The antibody Fv covers a patch of a Pseudomonadota response regulator where helices run into loops. The surface mixes small hydrophobic side chains and prolines with glutamines, asparagines and acidic residues, while neighbouring strands contribute arginines.

Target sequence: MQIGVDCNLAVGNWRIFVLDTDEIGRMAVQFMLHDEYETHEIASLQAAVAKAQDWPPDLIILGEALLDDGRLTVEMVSEQFPNARLMLVVGEARSALSQPVISKGFVFLHKPLRLEDVRAKVAAVLQN

Starting Fv: VH: EVQLVQSGAEVKKPGSSVKVSCKASGGTFSDLAISWVRQAPGQGLEWMGGIYLLLDTVNYAQKFQGRVTITADESTSTAYMELSSLRSEDTAVYYCARQLGFPGPFASWGQGTLVTVSS VL: NFMLTQPHSVSESPGKTVTISCTRSSGSDRRMYVYWYQQRPGSAPTTVIYRNDERASGVPDRFSGSIDSSSNSASLTISGLKTEDEADYYCQSYDNSFQSYVFGGGTKLTVL

Structure prediction before any mutation:
């Protein structure tokens, strides 16, 4: 039942996967975002794909630790979640790739993470 | 690039079953999601179900639950759709399509298989 | 399942612009993500739009997609119409509540 004059086809809150094998990093990002978004921290691609069958994400924040063993690429993750935008958390070694690709749903978050920067970039990616 | 080749046209009697094959080439078969779509003459597209091989899961459209079975054989890189208890209303072209992710768009389509159900 | 409603047919002259709408019924899932397919007579469908506004590889820039969340609708816009664009066009979206895909009824585009 509708409540309020301007609430016409309200879209639910944004759904974000925080996808990273690094538990501490994963939890830190989730803490920065959980007040404004529905976030789920997930440790593996397989678990993320399984969750998405019932709870499809709007954004995936991908930690670089998931990519470190060379078995998984950003492209492979992107192909499994075609509806979601993608952001990559990068440390110093990967920070040379600082150009955001917002139109493709792919933006970098550079460590060390700052609350204000993370929230601003997530909001920008989701509005675009 | 994934290519999908389907089995040939079939003529069936009411009450029987049909099993359509969809052989994939290109890509890694175990990573694919394959959906089945039918199109009755002069009608639109209708999703029947799909198999997501990475998770070994199958979803069926509610309309076809209980009549459709979707399977795959990794050794031959082939997906199958079997529709039982055929009626004349099941006369249609049946397509398989590679799905990008789950949920996601369909990217590669098979050529279609005409199944005609007549007495 | 929700329904996706498309106009039955649209027509326009070569060189002009046409827009095909796709409206999702009320009481549906969350955010709308829409895919678009083209089907020429006697052929299998081909994908035009992968997600709302993202063109499939090889699709001309004159094809574009958009979403209007306030009206729960999507649009496929074809500018610079050519006779080769004459086809049926289908929108599609995923119904999370039923874990199933839904196609619109299709729109026949005639280029006169």

All structures and binding changes here are computed by a model, and none is measured. Numbering is sequential along each chain; binder residues are marked VH or VL, and unmarked residues belong to the target. Each mutant is built on and compared with the running best, initially the starting Fv.

VL R31M + Y33N alters CDR-L1, where the arginine lies against W14 and forms a salt bridge with D58, and the tyrosine hydrogen-bonds to D58 and rests on N83. Predicted binding is reduced. The mutant cannot be placed reliably, but methionine lacks the charge and asparagine the reach, so D58 probably loses its partners.

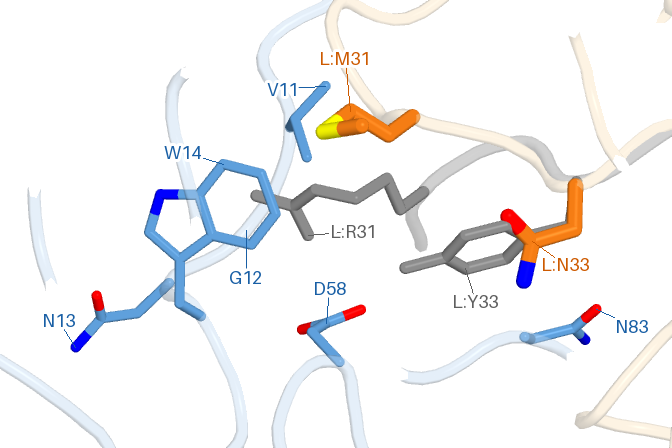
VL R31M + Y33N overlaid on the earlier pose near W14, D58 and N83, with old side chains gray, new ones orange and target residues blue. Only one of the repeated predictions is pictured each time, with dashes for its possible hydrogen bonds; a bond that most other predictions lack is treated as absent in the text.

VL N96R replaces a CDR-L3 asparagine that touches P56 and hydrogen-bonds to the D54 backbone. The modelled interaction gets stronger, and this mutant becomes the running best. Arginine keeps those contacts and also lies along D54 and R15. Its approach to R15 brings like charges together, a cost perhaps offset by the added packing and a new salt bridge from VL D29 to R15.

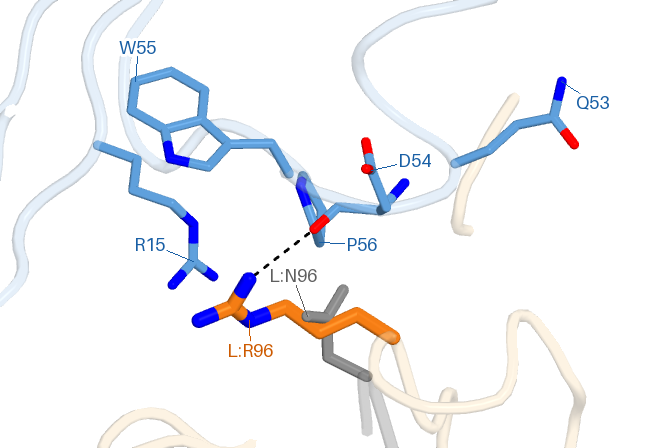
VL N96R with R15, D54 and P56.

VL D29L + R30E changes that bridging aspartate and an arginine that only grazes G12 and N13. Predicted binding is greatly reduced. No dependable structure emerges; leaving R15 without its counter-charge beside VL R96 is a plausible cause, although the charge reversal at VL 30 may also contribute.

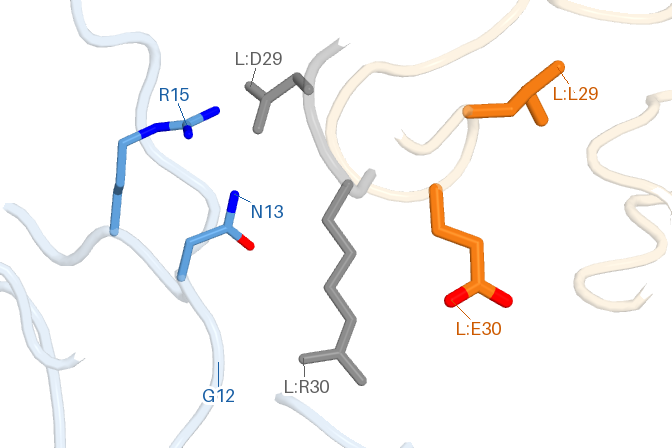
VL D29L + R30E overlaid on the earlier pose near G12, N13 and R15.

In VH L55S + G101Y, the original CDR-H2 leucine covers V49 and A50, while the CDR-H3 glycine skims E79, Q80 and P82. The modelled interaction gets much weaker, and the binding geometry is uncertain. Serine may leave the hydrophobic patch uncovered, and tyrosine may be too large for the glycine's place.

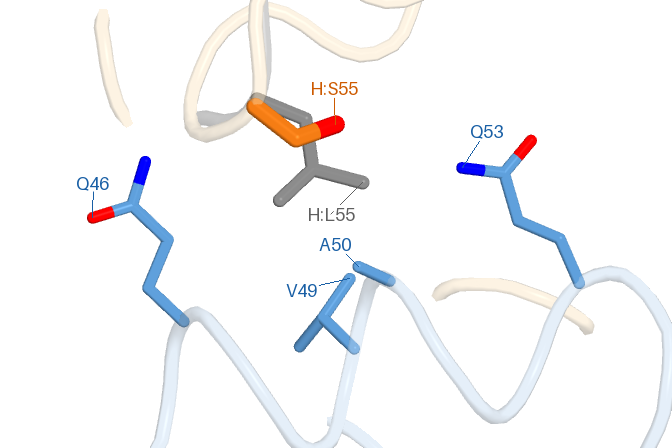
VH L55S overlaid on the earlier pose near V49, A50 and Q53.

VL Q99K exchanges a CDR-L3 glutamine that rests against Q53 and D54. Predicted binding is improved, and the substitution is carried forward. Lysine touches the same residues, while VL R31 loses its salt bridge to D58, so the contacts do not explain the gain. A basic group may simply suit the surroundings of acidic D54.

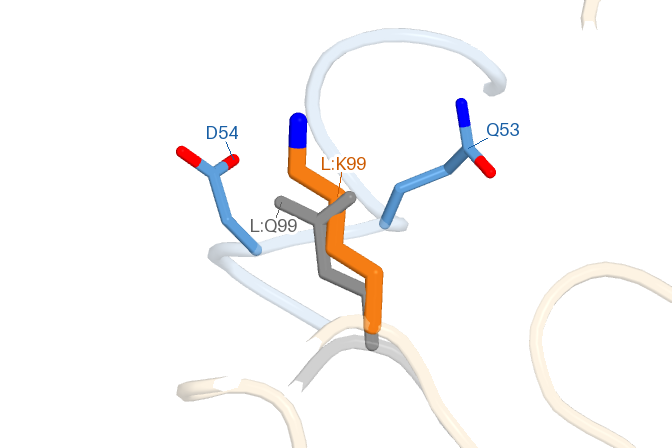
VL Q99K beside Q53 and D54.

VH N59Y puts an aromatic ring in place of a CDR-H2 asparagine hydrogen-bonded to Q53. The result is a weaker modelled interaction. Tyrosine keeps the bond and adds packing, but the VH F102 backbone now bonds to Q53 and lets go of the Q80 backbone. Accommodating the ring may therefore disturb CDR-H3.

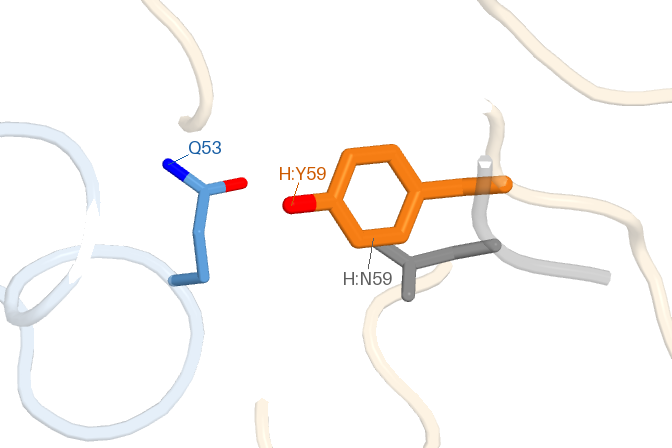
VH N59Y beside Q53.

VH Y52Q replaces a CDR-H2 tyrosine that, in the running best, only brushes Q53. Predicted binding is essentially unchanged, and the tyrosine stays. Glutamine settles against V49, and the hydrogen bond to Q53 passes from VH N59 to VH T57. Gains and losses across the interface appear to balance.

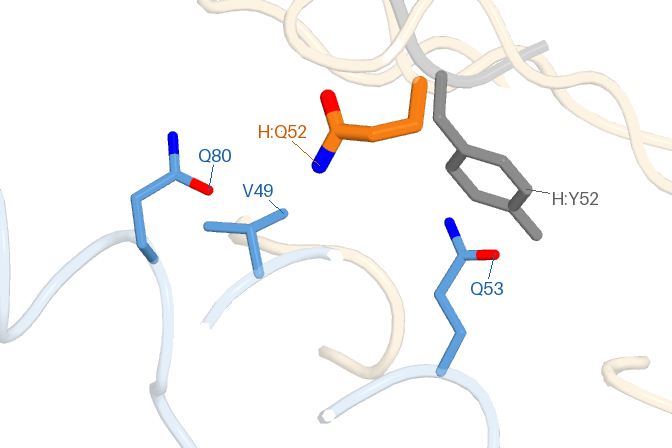
VH Y52Q with V49, Q53 and Q80.

VL R96N restores the starting residue where arginine contacts R15, D54 and P56. With it, the modelled interaction gets weaker. Asparagine touches only P56, and the salt bridge from VL D29 to R15 disappears. This supports the inference that arginine's advantage over asparagine lies partly in how the neighbouring residues are arranged.

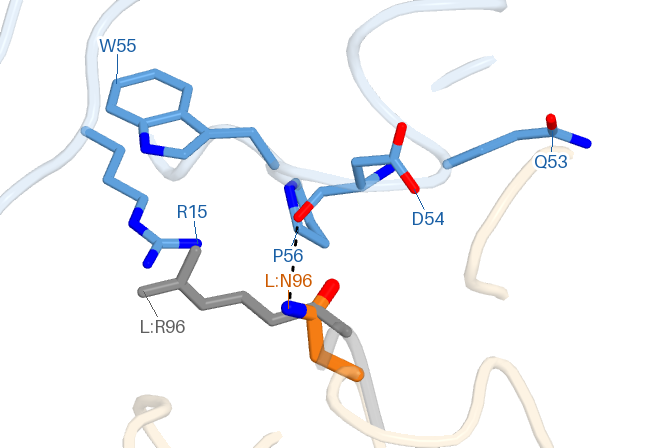
VL R96N with R15, D54 and P56.

VL R31K keeps the charge of an arginine that now leans on W14 alone. Predicted binding is reduced. Lysine touches W14 and D58, and VL K99 gains a salt bridge to D54, so the contacts offer no clear explanation. Possibly the flat guanidinium group fits against tryptophan better than an amine does.

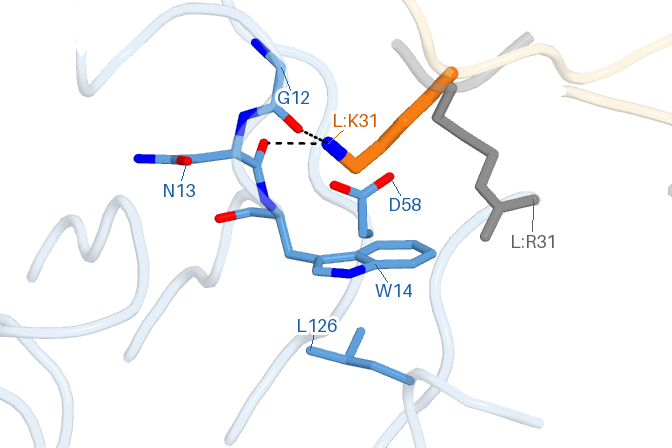
VL R31K near N13, W14 and D58.

VL R51K makes the same exchange in CDR-L2, where arginine, close to R85, lies against P82 and N83 and hydrogen-bonds to their backbone. The modelled interaction weakens. Lysine retains only the contact with P82, and the Fv shifts, gaining a salt bridge from VH R98 to E79 but lifting VH P103 off P56. Arginine's spread of hydrogen-bond donors probably helps anchor this target loop.

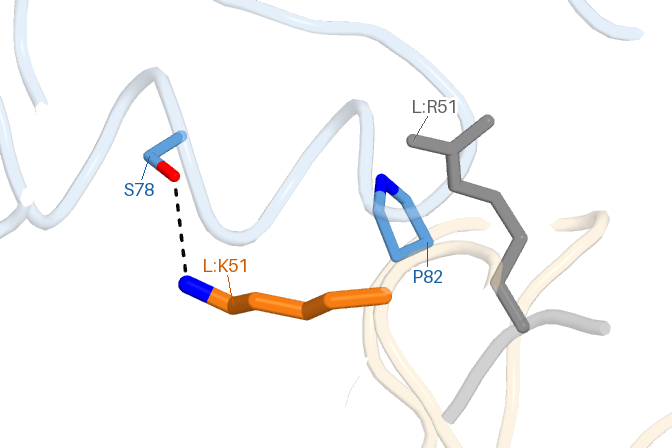
VL R51K near S78 and P82, with the earlier binder overlaid on the new pose.

VH N59L + VL R31I places aliphatic side chains where the asparagine bonds to Q53 and the arginine meets W14. Together they reduce predicted binding. Leucine scarcely reaches Q53, isoleucine finds no lasting contact, and the VL D29 salt bridge is lost. Neither new side chain can hydrogen-bond, and either substitution could be responsible.

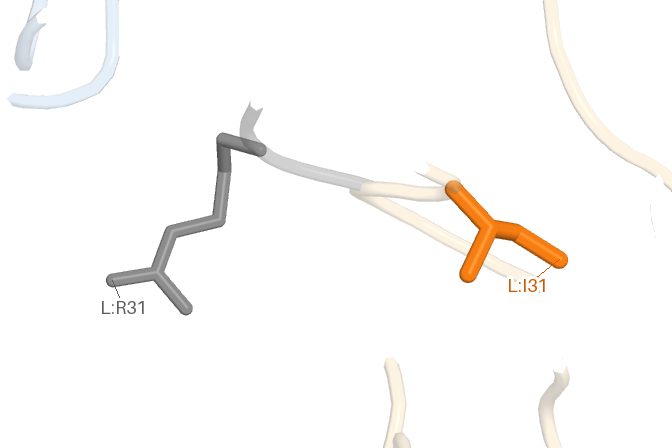
VL R31I, with the earlier binder overlaid on the new pose and no target residue near enough to draw.

VL K99H replaces the lysine lying against Q53 and D54. There is no appreciable change in predicted binding, so lysine is retained. Histidine stays against Q53 and hydrogen-bonds to D54. Since histidine is often neutral, a full positive charge may be unnecessary here.

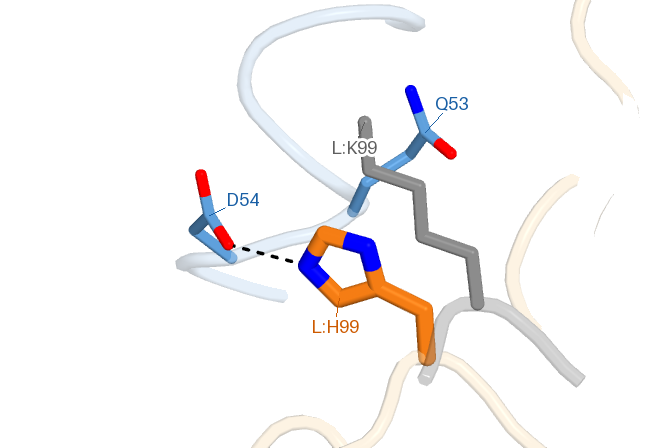
VL K99H beside Q53 and D54.

VH F102V + VL R96G shrinks a residue in each CDR3. The phenylalanine touches V49 and shares a main-chain hydrogen bond with Q80; the arginine spans R15, D54 and P56. The modelled interaction gets stronger, and both substitutions enter the running best. Valine keeps the Q80 bond and nestles among V49, A52 and Q53. Glycine hardly meets the target, and VL R30 moves against R15 as the VL D29 salt bridge is lost. A closer fit of valine to the helix or greater loop freedom from glycine could be responsible, but neither is tested alone.

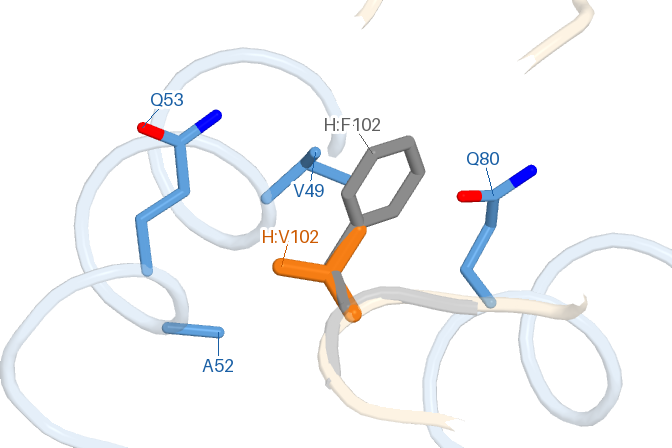
VH F102V with V49, A52, Q53 and Q80.

VH L55F + VL Y33T changes the leucine now covering Q46, V49, A50 and Q53, and the tyrosine linking D58 and N83. Predicted binding is sharply reduced. Phenylalanine moves toward L45 and leaves A50 and Q53, while VH T57 loses its bond to Q53. Threonine still touches N83 but makes no bond to D58. Displaced packing and lost hydrogen bonding probably share the cost.

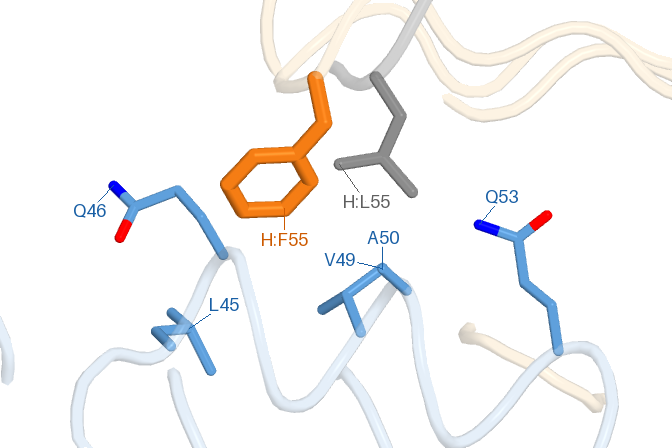
VH L55F with L45, Q46, V49, A50 and Q53.

VL R31P + K99P introduces prolines where the arginine contacts W14 and again pairs with D58, and where the lysine meets Q53 and D54. The modelled interaction becomes far weaker. VL P31 keeps W14 but cannot form the salt bridge, and VL P99 has no stable partner. Proline's rigid backbone may also distort either loop.

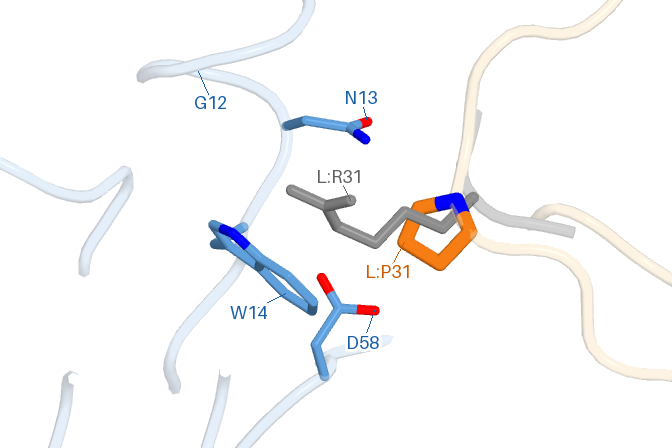
VL R31P near N13, W14 and D58.

The best design of the series carries VH F102V + VL N96G + VL Q99K, and its predicted binding is greatly improved over the start. Its interface is modelled with moderate confidence.

Final Fv: VH: EVQLVQSGAEVKKPGSSVKVSCKASGGTFSDLAISWVRQAPGQGLEWMGGIYLLLDTVNYAQKFQGRVTITADESTSTAYMELSSLRSEDTAVYYCARQLGVPGPFASWGQGTLVTVSS VL: NFMLTQPHSVSESPGKTVTISCTRSSGSDRRMYVYWYQQRPGSAPTTVIYRNDERASGVPDRFSGSIDSSSNSASLTISGLKTEDEADYYCQSYDGSFKSYVFGGGTKLTVL

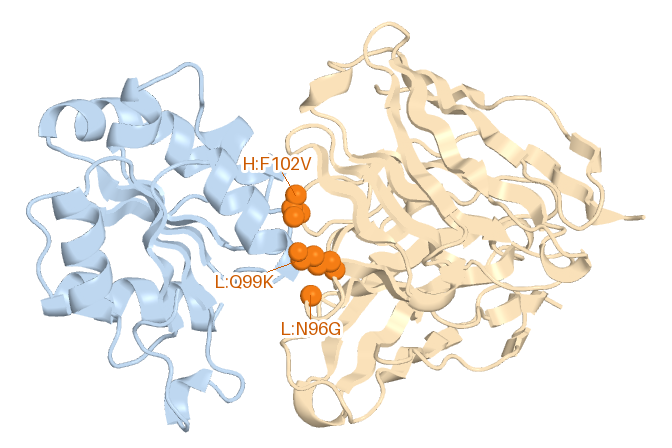
The final complex, with the target pale blue, the binder pale orange and side chains that differ from the start as orange spheres.

On the helix from Q46 to Q53, the predictions favor aliphatic side chains of modest size: leucine at VH 55 and valine at VH 102, the latter accompanied by glycine at VL 96. Asparagine is preferred to tyrosine at VH 59, whereas VH 52 accepts tyrosine or glutamine. VH P103 and VH P105 cover P56 and P82, although neither is varied.

Along the target's loops, the predictions favor long side chains that donate hydrogen bonds: arginine at VL 31 for W14 and D58, tyrosine at VL 33 for D58 and N83, arginine at VL 51 for the P82 backbone, and lysine or histidine at VL 99 beside D54. They disfavor lysine in place of either arginine, which suggests that shape matters as well as charge. On the less direct evidence of paired substitutions, they also disfavor serine or phenylalanine at VH 55, bulk at VH 101, loss of the native charges at VL 29 to 31, short residues at VL 33 and proline at VL 31 or VL 99.